Reshaping a nanobody against FemA, one step at a time

The starting design is a nanobody that sits against a helical face of the aminoacyltransferase FemA from Bacillales. The structures and binding effects described here are all computed, and none has been measured.

The target sequence: MLKLAYIDLENLLEKQKEKTVSLYQALKEAEQKLQENPNSKKSKTKHQQVKQQLEKQEKKLAETEQLIETDGTILDLAAALYIYNEHEMYYLSSGSNPKYNAYMGAYRLQWEMIKFAKEHHIDRYNFYGITGDFSDGAEDAGV

The starting nanobody: EVQLVESGGGVVQPGGSLRLSCVASRIDVTLLYTAWYRQTPGNQRDWLATIFYTGRTKYADSVKGRFTVSRDNAKNTVYLQMNSLRPEDTALYYCRDKINGYWGQGTLVTVSS

The two are predicted to dock like this:
Amino acid sequence: MLKLAYIDLENLLEKQKEKTVSLYQALKEAEQKLQENPNSKKSKTKHQQVKQQLEKQEKKLAETEQLIETDGTILDLAAALYIYNEHEMYYLSSGSNPKYNAYMGAYRLQWEMIKFAKEHHIDRYNFYGITGDFSDGAEDAGV
Amino acid sequence: EVQLVESGGGVVQPGGSLRLSCVASRIDVTLLYTAWYRQTPGNQRDWLATIFYTGRTKYADSVKGRFTVSRDNAKNTVYLQMNSLRPEDTALYYCRDKINGYWGQGTLVTVSS
């Protein structure tokens, strides 16, 4: 069974845009408070903090858009080959793109396969010669 | 629904200047994240400049120091000031609303003696 971890950059970009709108609104509120009290240290500090947060968020937007232009809207993060029987699941082979390690694709694959093994009542998960019991652990595999 | 309209294109001699405008037709659509592009026949659109939510700007190397992007929120307008124009700047110029992904119709700039 071949499994792929991917990220939808269109979905990521949409969430980044929503956060950017929120930070822009906060910046406008901080600018208004600063206009009302120009000599307030509290107002100057808040304004600078929000501005810096928004500038960081703008850089994230630009990075995501550049990735979409160069690499497409769907990034393949990791792939893994699994085989299983009624009792045990084997993690046989995998690959990840080191360019995208920040998106943690390989960890998402492992989590999804642990959930699959629990759903199919598979007792053991073999990590390339390391056997572990399946236990409670919640991570959403939605990507 | 959202309409972007570029204007200010025309014919100018080398070394001349033009100011392009990009106007959003709906008042509830903002140009807070807007970019300028240009296109010559048979080629892809080239990115030139971006203005961000904060008013920060970024430029392609080919136009840095000659082109300036600015925004007037009260007029819902983004400008591209083009100075020291060269014949290779001859192109169809587009603005793009990066929030919604809309393009304008383009305005033609011709730089020739």

Residues are numbered sequentially along each chain, not by an antibody scheme. In the binder's CDR1, Leu32 rests on target Tyr24, and Tyr33 on target Leu61 and Glu65. Its CDR2 gathers around target Glu58 through Phe52, Tyr53, Thr54 and Arg56. In CDR3, Lys98 and Ile99 make backbone hydrogen bonds with target Lys17, and Lys98 pairs with target Glu65.

Each step swaps binder residues in the template, the best design so far, which is initially the starting nanobody.

Swapping tyrosine 33 to phenylalanine leaves a weaker binder in the prediction. Tyrosine lies against target Leu61 and Glu65 and hydrogen-bonds to the glutamate. Without its hydroxyl, no reliable pose emerges, which suggests that this particular template depends on that bond.

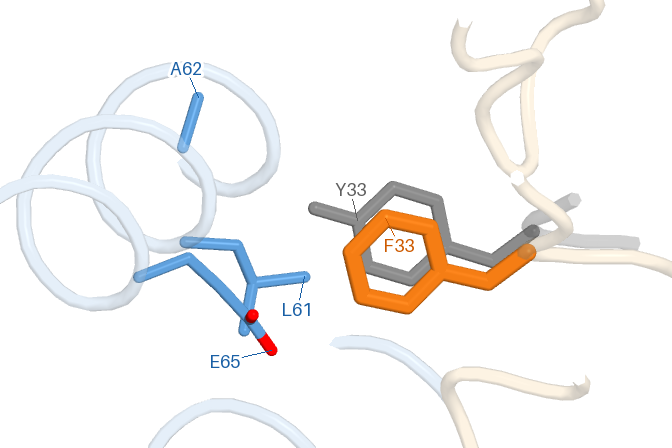
Tyrosine 33 to phenylalanine near target Leu61, Ala62 and Glu65, with the old side chain gray, the new one orange and the target blue. Each close-up shows one of several predicted models, with close polar atoms joined by dashes; some don't hold up in repeat predictions, and the text doesn't count them.

Against the template, combining threonine 30 to isoleucine, phenylalanine 52 to glycine, arginine 56 to serine and isoleucine 99 to phenylalanine is predicted to give a poorer binder. The ring covering target Glu58 and Ala62 goes, as does the arginine's salt bridge to Glu58. The placement becomes uncertain, and no single swap can be blamed.

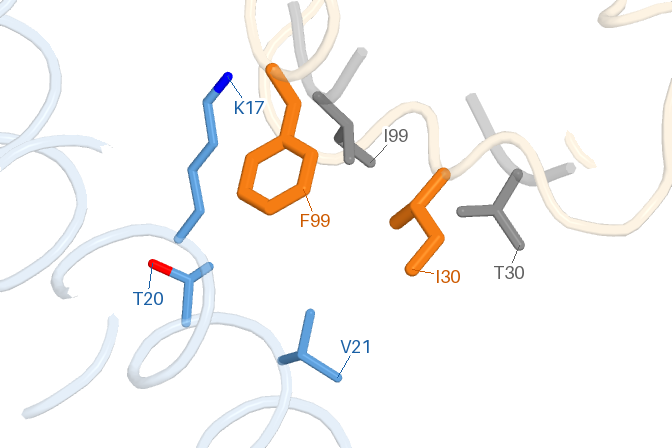
Isoleucine 99 to phenylalanine and threonine 30 to isoleucine, with target Lys17, Thr20 and Val21.

The computed effect of tyrosine 53 to valine is roughly neutral. Valine gives up target Thr20 but keeps the packing on Tyr24 and Leu54 and the backbone hydrogen bond to Glu58. A small hydrophobic group apparently suffices in this pose. The template keeps tyrosine.

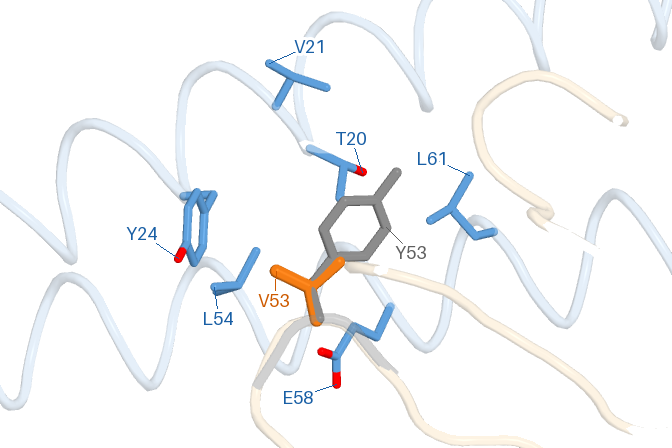
Tyrosine 53 to valine among target Thr20, Val21, Tyr24, Leu54, Glu58 and Leu61.

With tyrosine 53 changed to histidine, the binder's hold is expected to loosen. The model finds no convincing placement, perhaps because the more polar ring suits target Tyr24 and Leu54 less well than tyrosine or valine does.

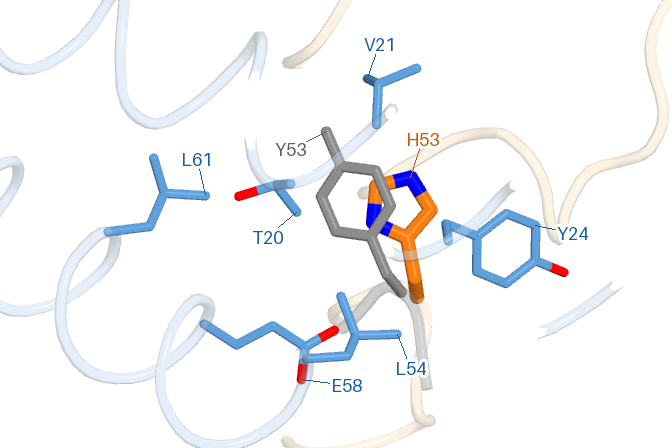
Tyrosine 53 to histidine among target Thr20, Val21, Tyr24, Leu54, Glu58 and Leu61.

The arginine 56 to threonine variant is predicted to bind far more tightly than the template. Arginine rests on target Glu55 and forms a salt bridge with Glu58, whereas threonine only grazes Glu58. But the binder shifts: its Thr30 now packs against and hydrogen-bonds to target Tyr24, and its Leu32 reaches target Val21. Binder Tyr53 leaves target Thr20, and binder Ile99 loses its backbone bond to target Lys17. The long arginine may have prevented a better overall fit. This variant becomes the template.

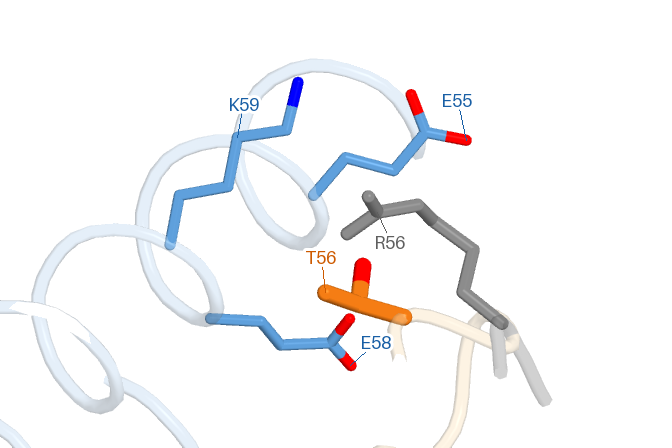
Arginine 56 to threonine beside target Glu55, Glu58 and Lys59.

Swapping leucine 32 to alanine leaves a weaker modelled binder. Leucine covers target Val21 and Tyr24, while alanine makes no lasting contact, probably because a methyl group cannot reach this hydrophobic patch.

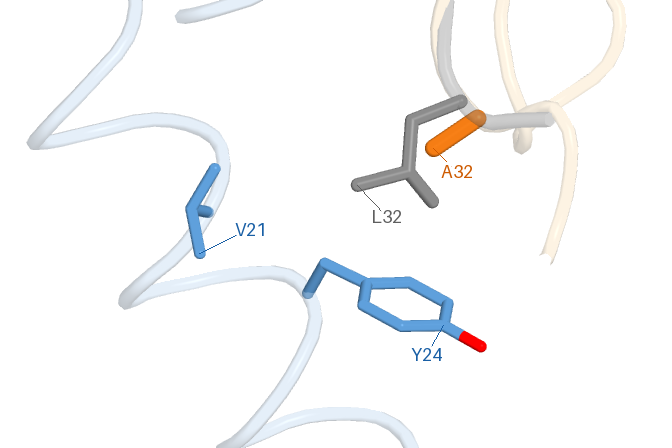
Leucine 32 to alanine opposite target Val21 and Tyr24.

Against the template, tyrosine 53 to phenylalanine is predicted to give a much poorer binder. The ring keeps target Tyr24 but trades Leu27 for Thr20. Binder Thr30 retains only a backbone bond to target Tyr24, and binder Leu32 leaves target Val21. Losing those CDR1 contacts may be the real cost, though the contacts do not show why removing a hydroxyl disturbs them.

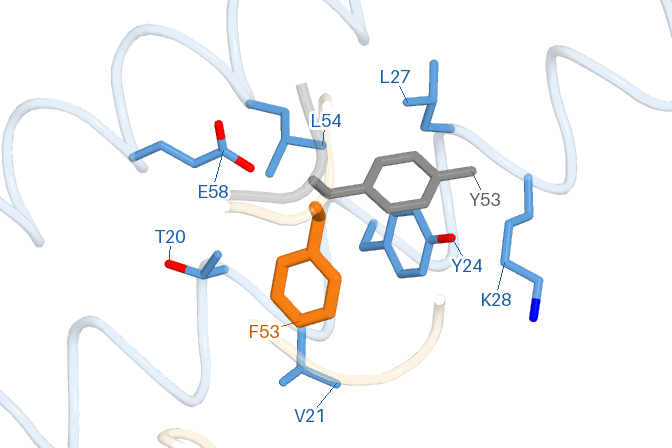
Tyrosine 53 to phenylalanine with target Thr20, Val21, Tyr24, Leu27, Lys28, Leu54 and Glu58.

The predicted effect of phenylalanine 52 to tyrosine is detrimental. Both rings lie on target Glu58, Leu61 and Ala62, and tyrosine even adds a hydrogen bond to Glu65. The contacts leave the loss unexplained, but a new hydrogen bond need not repay the cost of taking polar groups out of water.

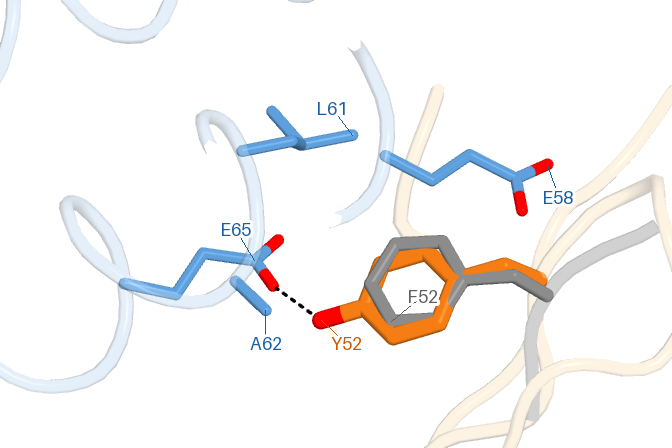
Phenylalanine 52 to tyrosine near target Glu58, Leu61, Ala62 and Glu65.

With lysine 58 changed to threonine, the binder's hold is expected to tighten. Lysine only brushes target Ala62 and Gln66, and threonine brushes Ala62 and Glu65. The gains lie nearby: binder Thr50 now hydrogen-bonds to target Glu65 and binder Thr56 to target Glu58, although binder Thr54 leaves target Glu55. Shortening the side chain plausibly lets its neighbors settle. The swap joins the template.

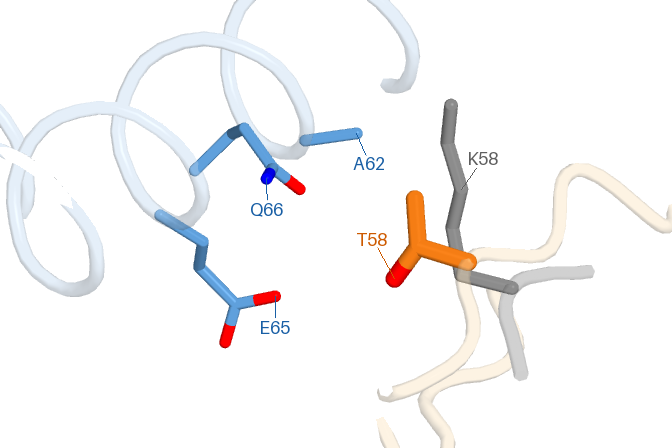
Lysine 58 to threonine near target Ala62, Glu65 and Gln66.

The variant with tyrosine 53 to tryptophan, threonine 54 to alanine, glycine 55 to serine and threonine 56 to isoleucine is predicted to bind far less tightly. Tryptophan and isoleucine spread over more of the target, and serine remains marginal. However, both threonine hydroxyls that bond to target Glu58 are gone, binder Thr30 loses its bond to target Tyr24, and binder Leu32 lifts off target Val21 and Tyr24. Extra bulk seems a poor exchange for these contacts.

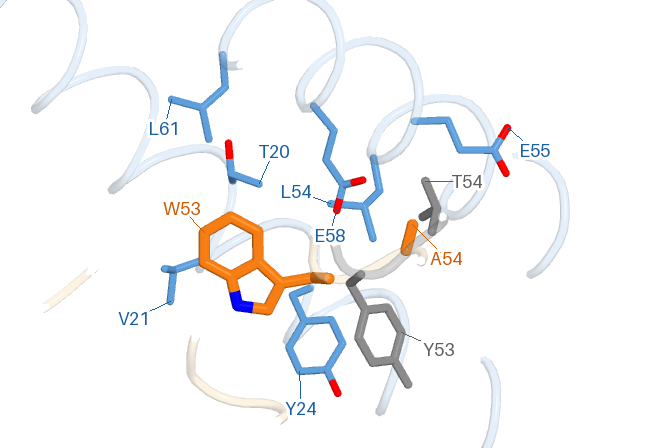
Tyrosine 53 to tryptophan and threonine 54 to alanine, with target Thr20, Val21, Tyr24, Leu54, Glu55, Glu58 and Leu61.

Swapping valine 29 to phenylalanine, tyrosine 33 to phenylalanine, phenylalanine 52 to leucine and threonine 56 to valine leaves a stronger binder in the prediction. Position 29 makes no steady contact either way. Phe33 still lies on target Lys17, Leu61 and Glu65, but without the hydrogen bond. Leu52 keeps only target Glu58, and Val56 trades a hydrogen bond for packing on target Glu58 and Lys59. Binder Leu32 leaves target Val21, but the framework joins in: its Tyr37 packs against and hydrogen-bonds to target Glu69, and its Trp47 meets target Gln66.

All four swaps enter the template, and the credit cannot be divided. Phe33 was unfavorable alone in the starting design, so context appears to matter; perhaps binder Thr50 now supplies the hydrogen bond that target Glu65 needs.

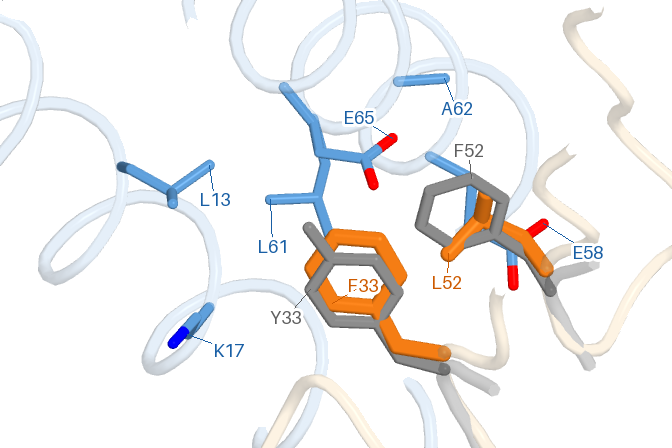
Tyrosine 33 to phenylalanine and phenylalanine 52 to leucine, with target Leu13, Lys17, Glu58, Leu61, Ala62 and Glu65.

Against the template, combining threonine 30 to methionine, threonine 54 to asparagine, threonine 58 to arginine and isoleucine 99 to glutamine is predicted to give a much poorer binder. The old residues hydrogen-bond to target Tyr24 and Glu58 and cover target Ala62, Gln66, Lys17 and Val21. With all four replaced, no dependable pose remains to show which matters most.

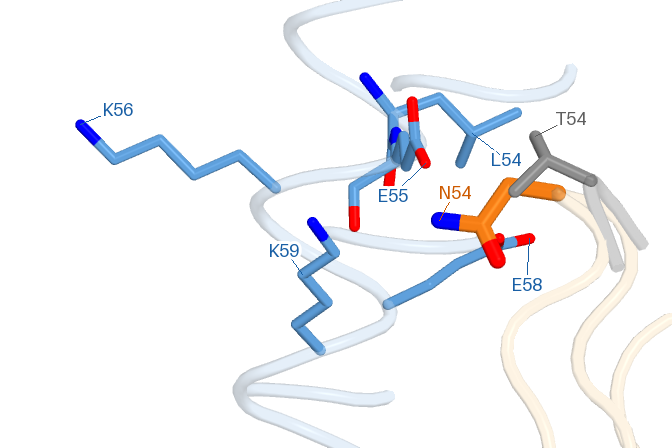
Threonine 54 to asparagine, laid onto the template's pose, with target Leu54, Glu55, Lys56, Glu58 and Lys59.

The computed effect of glycine 55 to arginine is about neutral. Both residues scarcely reach target Glu58, so the added charge probably stays in solvent. Glycine is retained.

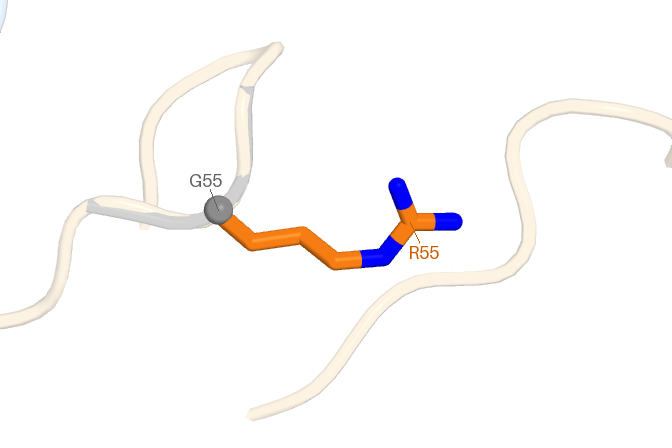
Glycine 55 to arginine, with no target residue close enough to be drawn.

With phenylalanine 33 changed to lysine, the binder's hold is expected to loosen sharply. The ring sits on target Lys17, Leu61 and Glu65, and lysine yields no trustworthy pose. Although it could in principle pair with the glutamate, a charge probably fits badly against the leucine and beside another lysine.

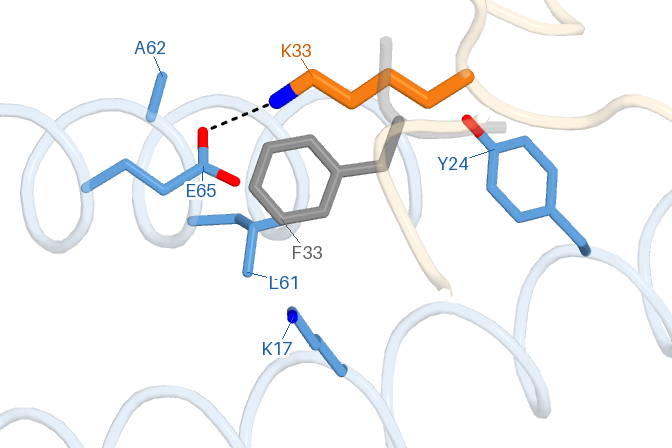
Phenylalanine 33 to lysine among target Lys17, Tyr24, Leu61, Ala62 and Glu65.

The variant with phenylalanine 33 to aspartate, threonine 50 to serine, tyrosine 53 to arginine and tyrosine 59 to phenylalanine is predicted to bind far less tightly. Its placement is unresolved. In the template, binder Thr50 bonds to target Glu65, the backbone of binder Tyr59 to target Gln66, and binder Tyr53 to target Lys28 while resting on Tyr24 and Leu27. Charges at two packing positions are plausible culprits, but neither is isolated here.

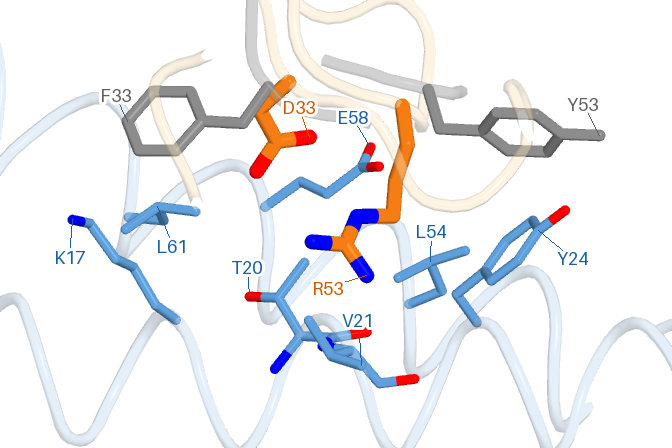
Tyrosine 53 to arginine and phenylalanine 33 to aspartate, laid onto the template's pose, with target Lys17, Thr20, Val21, Tyr24, Leu54, Glu58 and Leu61.

Swapping phenylalanine 33 to leucine leaves a roughly equal binder in the prediction. Leucine keeps only target Leu61, and binder Tyr53 leaves target Leu27. In apparent compensation, binder Leu52 reaches target Leu61 and Ala62, and binder Trp47 reaches target Thr70. Here hydrophobicity seems more important than a ring. The template is unchanged.

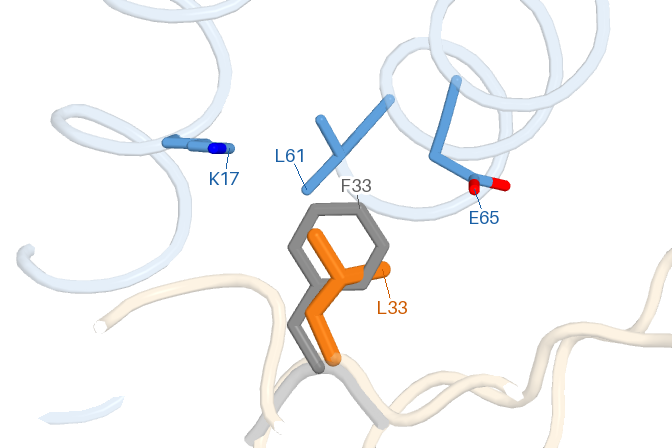
Phenylalanine 33 to leucine near target Lys17, Leu61 and Glu65.

Against the template, combining tyrosine 53 to isoleucine, threonine 54 to tyrosine, valine 56 to tyrosine and lysine 98 to glycine is predicted to give a much poorer binder. No firm pose is found. Two large rings may crowd target Glu58, and glycine cannot replace the lysine's salt bridges to target Glu65 and Glu69, but these effects cannot be separated.

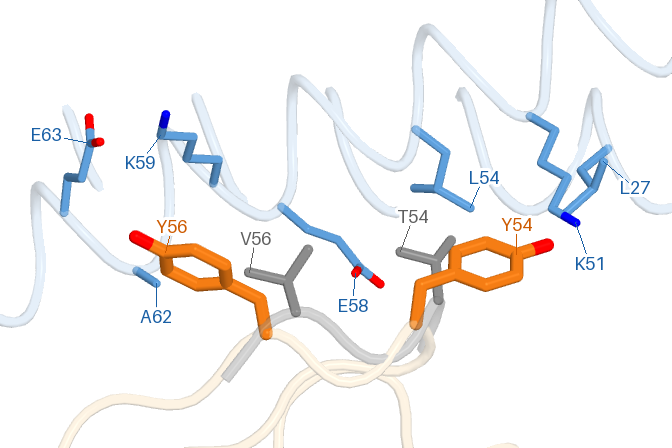
Threonine 54 to tyrosine and valine 56 to tyrosine, with target Leu27, Lys51, Leu54, Glu58, Lys59, Ala62 and Glu63.

The predicted effect of isoleucine 99 to histidine is close to neutral. Histidine gives up target Val21 but stays on Lys17 and adds a backbone hydrogen bond to it, while binder Leu52 gains target Ala62. The changes seem to balance, and isoleucine stays.

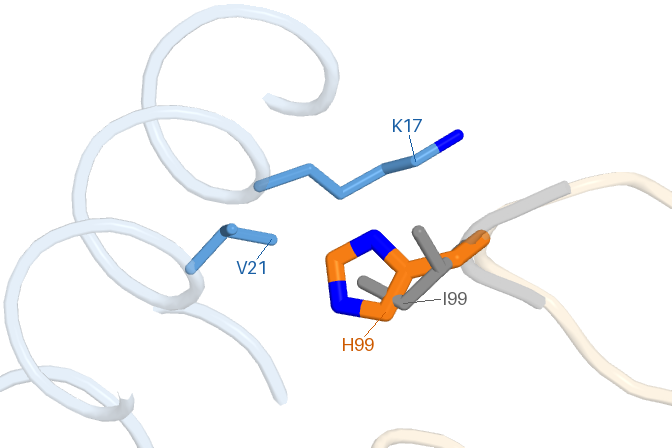
Isoleucine 99 to histidine beside target Lys17 and Val21.

The best design overall carries Phe29, Phe33, Leu52, Val56 and Thr58. It has a confidently modelled interface and is predicted to bind far better than the starting nanobody.

Its sequence: EVQLVESGGGVVQPGGSLRLSCVASRIDFTLLFTAWYRQTPGNQRDWLATILYTGVTTYADSVKGRFTVSRDNAKNTVYLQMNSLRPEDTALYYCRDKINGYWGQGTLVTVSS

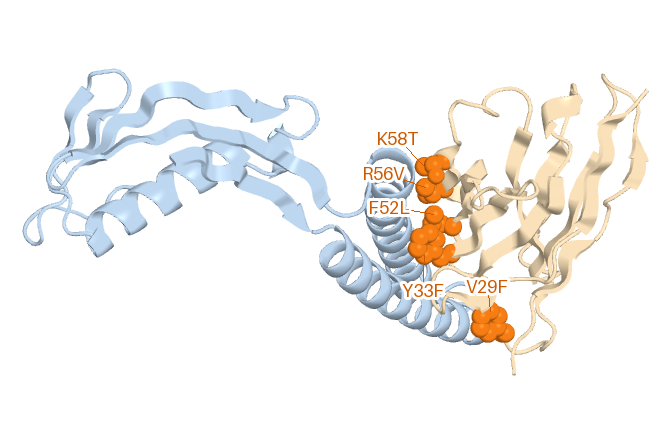
The final complex, with the target pale blue, the binder pale orange and side chains that differ from the start as orange spheres.

The predictions favor a binder that covers this target's hydrophobic patches and offers partners to its glutamates. Around target Tyr24, that means binder Thr30 for a hydrogen bond, leucine rather than alanine at 32, and tyrosine at 53, where valine was tolerated only as tested in the starting pose. Over target Leu61, binder position 33 suits phenylalanine or leucine once the surrounding contacts are in place. In the best model, binder Thr54 and the Tyr53 backbone bond to target Glu58, while binder Thr50, Lys98 and Tyr37 engage target Glu65 and Glu69, though none of these bonds is tested alone.

The predictions also favor compact, uncharged side chains at binder positions 56 and 58, even at the price of a salt bridge, and allow some latitude at 55 and 99. They disfavor a charge at 33, tyrosine at 52, histidine or phenylalanine at 53, and bulky CDR2 combinations that pull CDR1 away from target Tyr24.